Substitutions in a minibinder against a PemK/MazF family toxin

The surface covered by the binder ran from a helical patch of the target, across several strands and an exposed strand edge, to loops containing proline and aromatic residues. The target was a type II toxin-antitoxin system PemK/MazF family toxin from Ferruginivarius sediminum. All structures and binding effects described here were computed, and none was measured.

Target sequence: MIYREWDIVVVPFPFADQNRSKRRPALVISPPALTERYGLYWLLQITSAKNHGWADDVPIEDMNAAGLPAPSVVRIPKLATVDEPVILDRKGRLAERDREAVAKVLLRYWPIANRV

Starting binder, 63 residues: RKFDREAAIEFLRSFGFSEEVVELLLIAIEAVFENPDIIAFIVFNEKKGEWILEVHDVEDFEQ

Folding the sequences together gives this model.
């Protein structure tokens, strides 16, 4: 298992309006058991704070810990399932205060067992 | 390789997901397990009040 919960990774996610994939940041939220059983990860899309049209987007406060160059949000309502090789790189790891903010909203959509 | 659907259902239920979400996650997990070249999204569409499954082929990306 290469990636852990709260890692910020890079994946080839679909790019809106052009029906193409582009390298995008994503947050790992899968429990170890998913990956151990199936070799899969659950990811949440991270996008520019300028794309803030979704309810329950969570802004990232510590962008340095996350390895992100610009203001970004975690798009909680959209969960991706991917195979491990789809993940291209690791950029950082979400800081504790950002984990708390994400976990609060995450339980509304994806009631994955408490990790706090 | 082998996918045990019943075991996957029990695994997903252990998280406390609604049955609708369990069904969609099961489809997503099985789809990616059987075809690692896809990405499966589960998203809640507030306008329709429903969960939606979206599937995309990784090989079609640009960059």

The binder's first two helices lay against target L34, Y38 and W42, and its first strand paired with the target backbone at P77, L79 and T81. Its second strand and last helix reached target P12 and P14. Each mutant was made from, and compared with, the best design so far, called the reference, which at first was the starting binder.

Mutant 1. F11L/L12F/Q63M was checked in silico and looked like a downgrade. In the first helix, F11 had spanned target A33, L34, R37 and Y38, whereas leucine reached only A33. F12 kept target W42 and added L34, and the terminal M63 found target R23. These gains may not have made up for removing a broad ring from the helical patch.

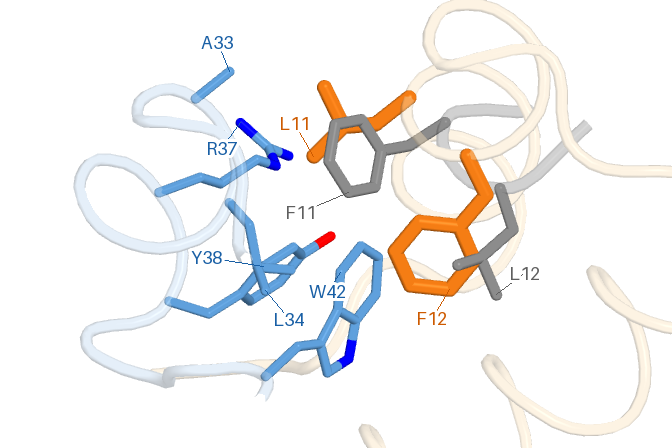
F11L and L12F beside target A33, L34, R37, Y38 and W42, with old side chains in gray, new ones in orange and target residues in blue. Dashes in these pictures mark polar contacts in a single prediction; a bond that most other predictions lack is treated as absent in the text.

Mutant 2. The F15Q/V32F/A40L variant was dropped, with much weaker predicted binding. F15 had rested against target P31, W42 and I112, and polar glutamine traded that packing for a backbone hydrogen bond to target A113. F32 and L40 kept their predecessors' partners, but binder F3 and F33 lost target Y38. Both the missing ring and crowding by the larger residues were plausible causes.

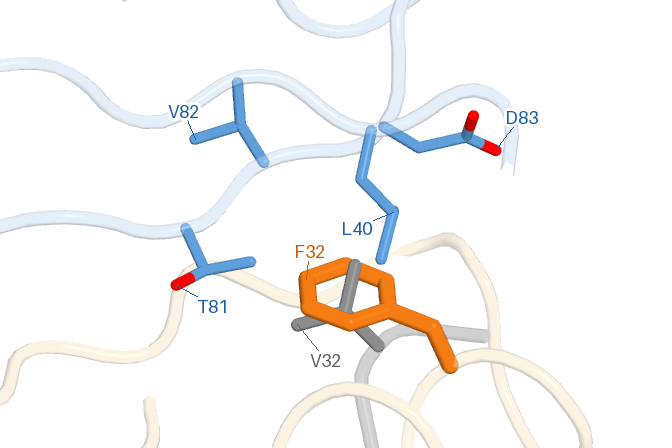
V32F beside target L40, T81, V82 and D83.

Mutant 3. Here A8E/A28F/I39L/E54Q sharply lowered predicted binding. The helical alanines had only grazed target Y38 and T81, respectively. In the strands, I39 had sat against target F13, V82 and V86, and E54 had formed a salt bridge with target K78. The mutant could not be placed reliably on the target, so there were no new contacts to explain the result.

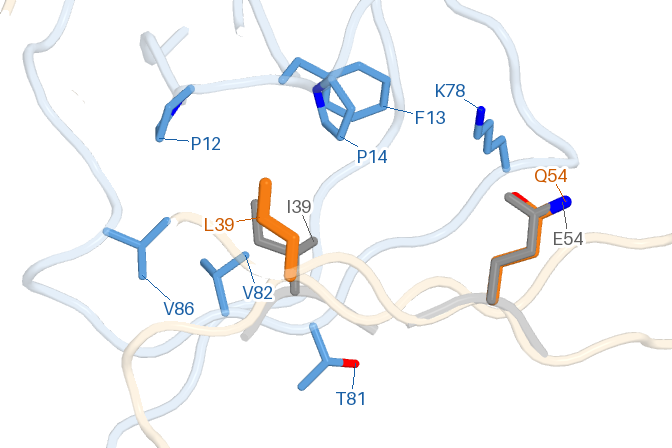
I39L and E54Q with target residues including F13, K78, V82 and V86.

Mutant 4. It seemed that A7L/P36E/A40I/E62D left predicted affinity about where it was. L7 stayed marginal to the interface, and I40 kept the backbone hydrogen bond to target T81. E36 put a negative charge beside target D83, while D62 gained a salt bridge to target R20 and a backbone bond to S21. Repulsion and attraction may have cancelled, and the reference was retained.

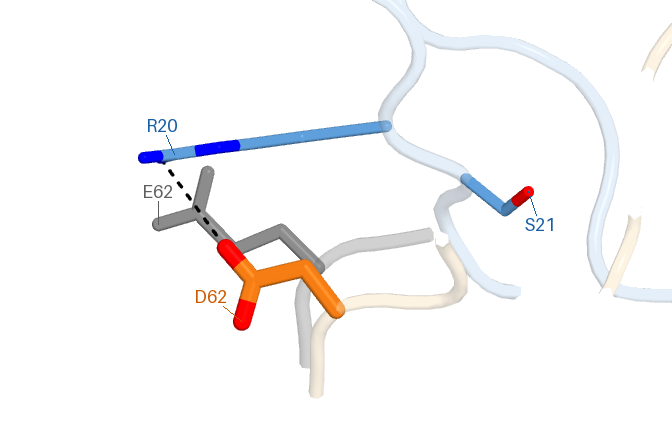
E62D beside target R20 and S21.

Mutant 5. With L25F/I42W/W51Y/E62Q, the modelled binder appeared to hold about as tightly. F25 extended from target W42 to L79 and W110, and the new tryptophan at binder position 42 kept the bond to target L79 and the contact with W110. Y51 added a hydrogen bond to the target Y109 backbone, while Q62 made no lasting contact. Binder F17 lost target W110 and P111, suggesting that the added bulk mostly rearranged the packing. The reference stood.

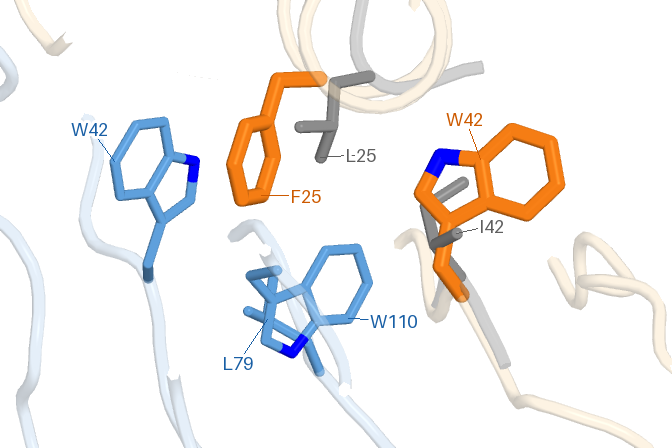
I42W and L25F beside target W42, L79 and W110.

Mutant 6. Checked in silico, F11E/L12G/I38W looked like a step down. E11 only brushed target A33 and R37, G12 had no side chain to offer target W42, and W38 remained at the fringe near target T81. As in mutant 1, the helical patch had lost its aromatic cover. Glycine may also have loosened the binder's first helix.

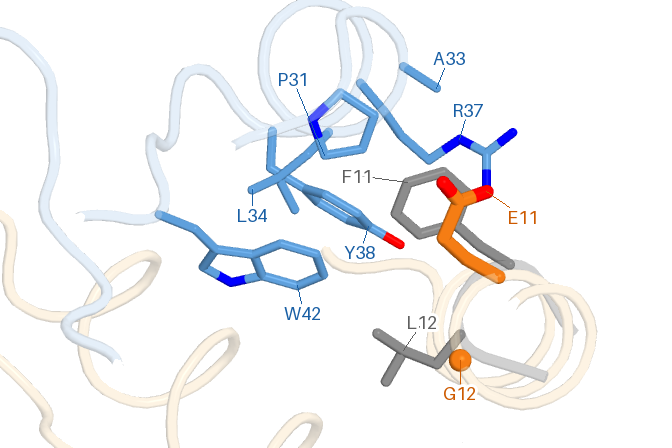
F11E and L12G near target A33, L34, R37, Y38 and W42.

Mutant 7. The F3L/F15Y/I39W/E62S variant was set aside, being predicted to bind far worse. L3 still met target Y38 and S62 stayed clear of the target, but Y15 no longer reached target W42. W39 gave up target F13 and spread onto V11, P12 and A80. A hydroxyl at 15 or a bulky ring at 39 might have fitted these nonpolar sites poorly, though their effects could not be separated.

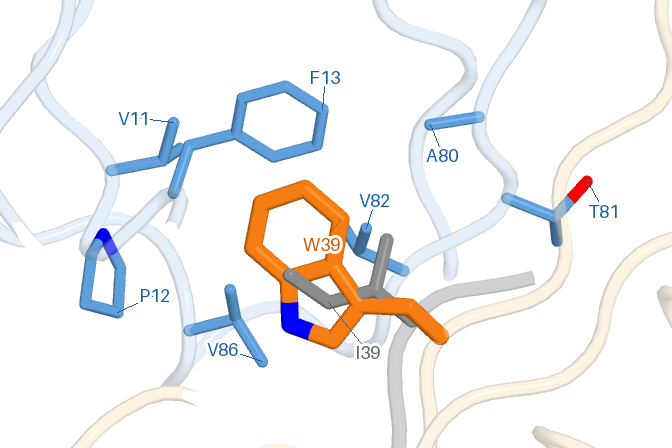
I39W among target V11, P12, F13, A80, V82 and V86.

Mutant 8. Here I39R/I42A/E54D greatly reduced computed binding. R39 hydrogen-bonded to the target P12 backbone but lost F13 and brought a charge against V82 and V86, a likely cost in such hydrophobic surroundings. A42 kept the links to target L79 and W110 with a much smaller side chain. The shorter D54 no longer reached target K78.

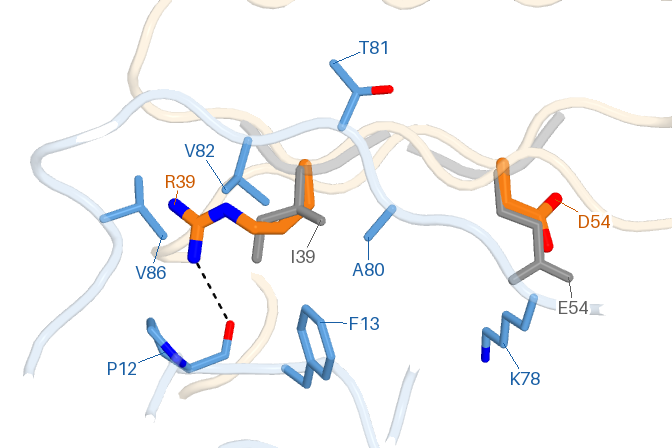
I39R and E54D with target P12, F13, K78, V82 and V86.

Mutant 9. F11Y/I29V/P36V/E54D seemed to leave modelled affinity unchanged, and the reference stayed. Y11 lost target Y38 but still covered A33, L34 and R37, adding a hydrogen bond to the L34 backbone. V29 lost target L34, and V36 took over proline's contact with target D83. D54 again missed target K78, which suggested that the broken salt bridge had not been the main problem in mutant 8.

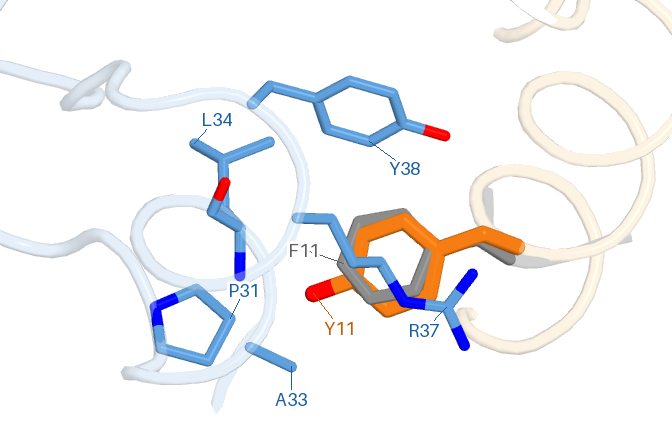
F11Y beside target A33, L34, R37 and Y38.

Mutant 10. With F17I/F33I/V58F/E62S, the binder was predicted to bind about as well, and the reference was kept. The loop residue I17 held target P111 and I112 but lost W42 and W110. I33 still met target Y38, F58 added target P12 to V86, and S62 made no stable contact. Binder R1 gained a salt bridge with target D83, which may have helped offset the smaller loop residue.

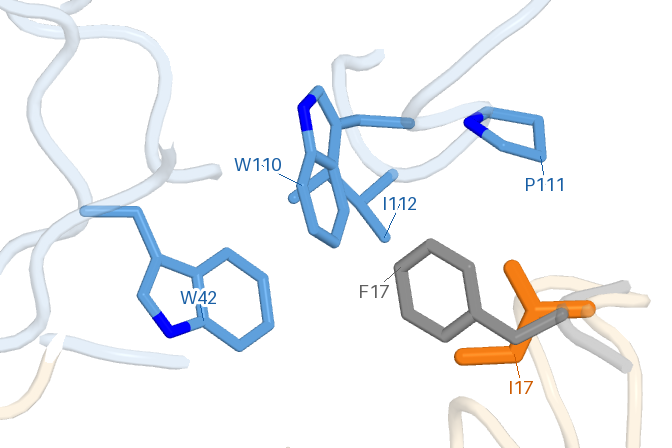
F17I near target W42, W110, P111 and I112.

Mutant 11. A40K/E54K/F61Y came out of the in silico check as a downgrade. K40 kept the backbone bond to target T81, while K54 ended the pairing with target K78. Y61 moved from target P12 and S21 to F13, and binder I29 lost target L34 and Y38. Charge reversal near K78 may have contributed to this shift in fit.

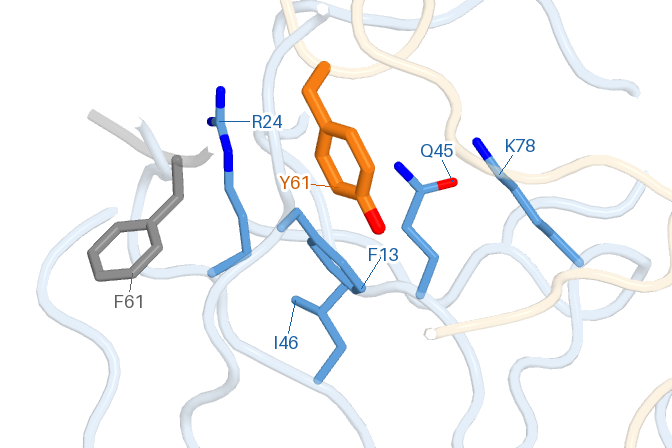
F61Y with target F13, R24, Q45, I46 and K78, the old binder laid onto the new pose.

Mutant 12. The A28E/F33Y/F41M/E46Q variant was dropped for weaker predicted binding. E28 hydrogen-bonded to target T81, Y33 kept target Y38, and M41 retained target F13, P14, K78 and A80. Q46 replaced a like-charge approach to target D56 with hydrogen bonds to D56 and Y109. Binder F15 lost target I112 and the salt bridge to target K78 broke, but the contacts gave no clear explanation.

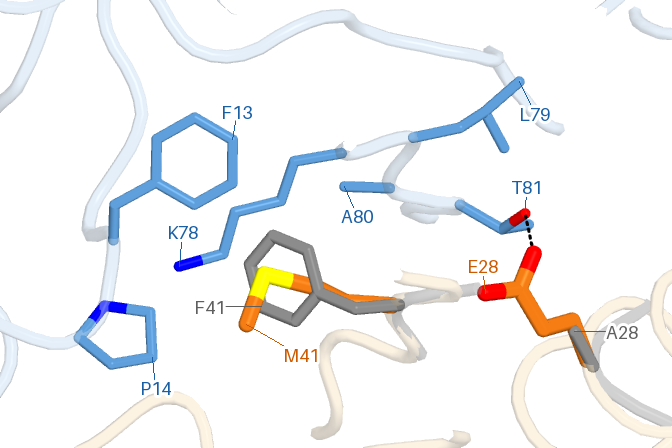
F41M and A28E with target F13, P14, K78, A80 and T81.

Mutant 13. Here F41I/F44I/F61I raised predicted binding, and the mutant became the reference. I41 kept target F13, P14, K78 and A80. I44 kept the backbone bond to target P77 and now touched W110 as well as Y109, while I61 held target P12 and exchanged S21 for P14. Binder E46 gained a salt bridge to target R108 as E54 lost its own to target K78. Beta-branched residues favor strands, so the isoleucines at 41 and 44 may have steadied the paired edge.

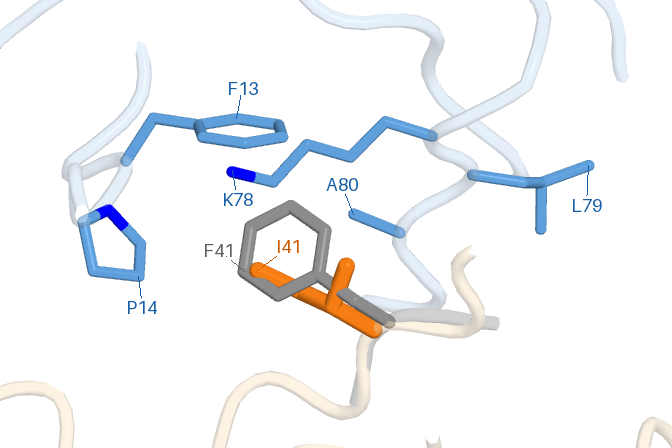
F41I beside target F13, P14, K78, L79 and A80.

Mutant 14. It seemed that I42V/V43I/E46P/E62M left computed affinity higher, and all four were carried into the new reference. V42 kept target L79 and W110, and I43 kept target W54 and K78, so the strand stayed beta-branched with its bulk redistributed. P46 remained against target Y109, giving up the bridge to R108 but also the repulsion from D56. M62 extended from target P12 to R23. Closer nonpolar fit and a stiffer loop were possible reasons.

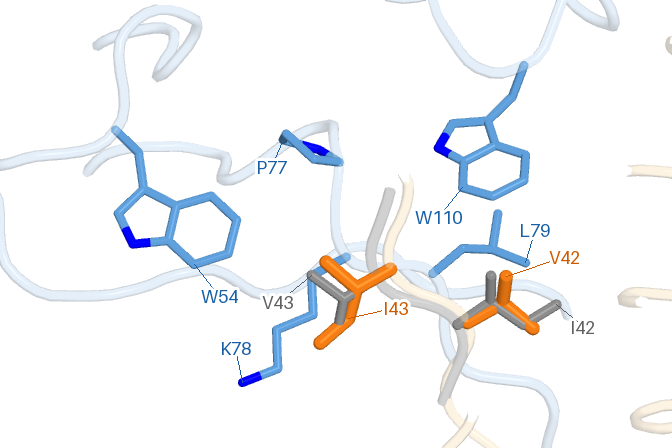
I42V and V43I beside target W54, P77, K78, L79 and W110.

Mutant 15. With A28V/V58L/Q63E, the modelled binder appeared to hold less tightly, and the reference stood. V28 pressed on target T81, L58 kept target P12 and V86, and E63 found no partner. Binder I61 shifted from target P12 toward N19, R20 and S21. Every enlargement of A28 had accompanied a decline, hinting at little room beside target T81, though none was tested alone.

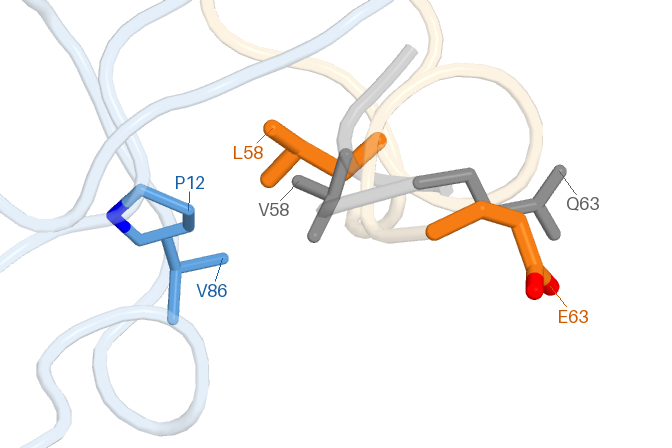
V58L and Q63E with target P12 and V86.

Mutant 16. I29V/I41L/I43L/Q63F, checked in silico, looked like a loss. L41 retained only target A80, losing F13, P14 and K78, and L43 lost target W54. V29 again lost target L34, a change tolerated in mutant 9, and F63 stayed off the target. Leucine and isoleucine are nearly equal in size, so side-chain shape in the strand was the likelier cause.

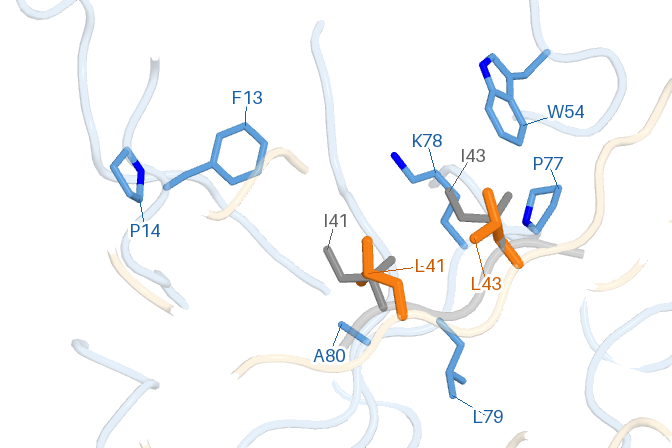
I41L and I43L with target F13, P14, W54, K78 and A80.

Mutant 17. The F3Y/F15L/I39F variant was dropped, with far poorer predicted binding. Y3 kept target Y38, and L15 kept target P31, W42 and I112 but lost R115. F39 added target V11 and P14, yet binder I29 lost target L34 and Y38. As in mutant 7, a ring at 39 may have pushed the second helix away, although F15 had also been replaced both times.

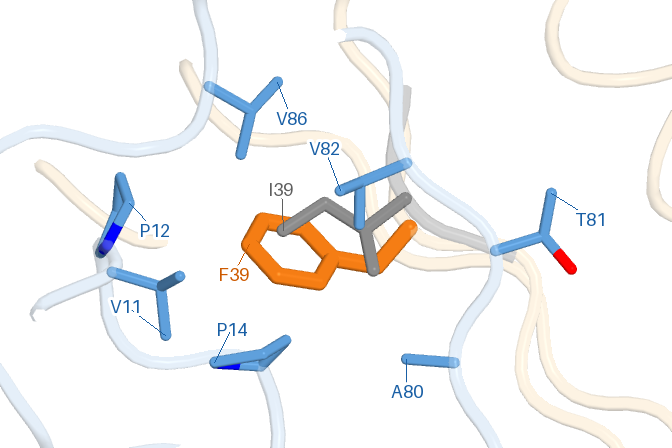
I39F among target V11, P12, P14, V82 and V86.

The best design was mutant 14, which carried F41I/I42V/V43I/F44I/E46P/F61I/E62M relative to the start. It was predicted to bind better than the starting binder, with a confidently modelled interface.

Final binder: RKFDREAAIEFLRSFGFSEEVVELLLIAIEAVFENPDIIAIVIINPKKGEWILEVHDVEDIMQ

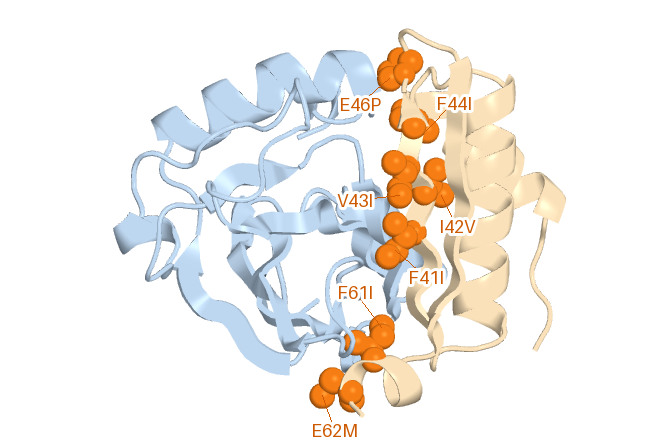
The final complex, with the target in pale blue, the binder in pale orange and side chains that differ from the start as orange spheres.

The predictions favored a binder strand paired with target P77, L79 and T81 and carrying beta-branched hydrophobic residues at positions 41 to 44. Around it they favored I39 against target V82 and V86, F15 against target P31, W42 and I112, and an aromatic residue at 11 over the helical patch at target L34. A small residue at 28 and nonpolar side chains at 61 and 62, near target P12, also belonged to the preferred pattern. Salt bridges to target K78 and R108 appeared dispensable.

The changes to avoid, on these predictions, were replacing F15 or I39, which always accompanied a large decline, removing the ring at 11, enlarging A28, and putting leucine at 41 and 43. Because substitutions were always made in groups, these preferences remained inferences from recurring patterns.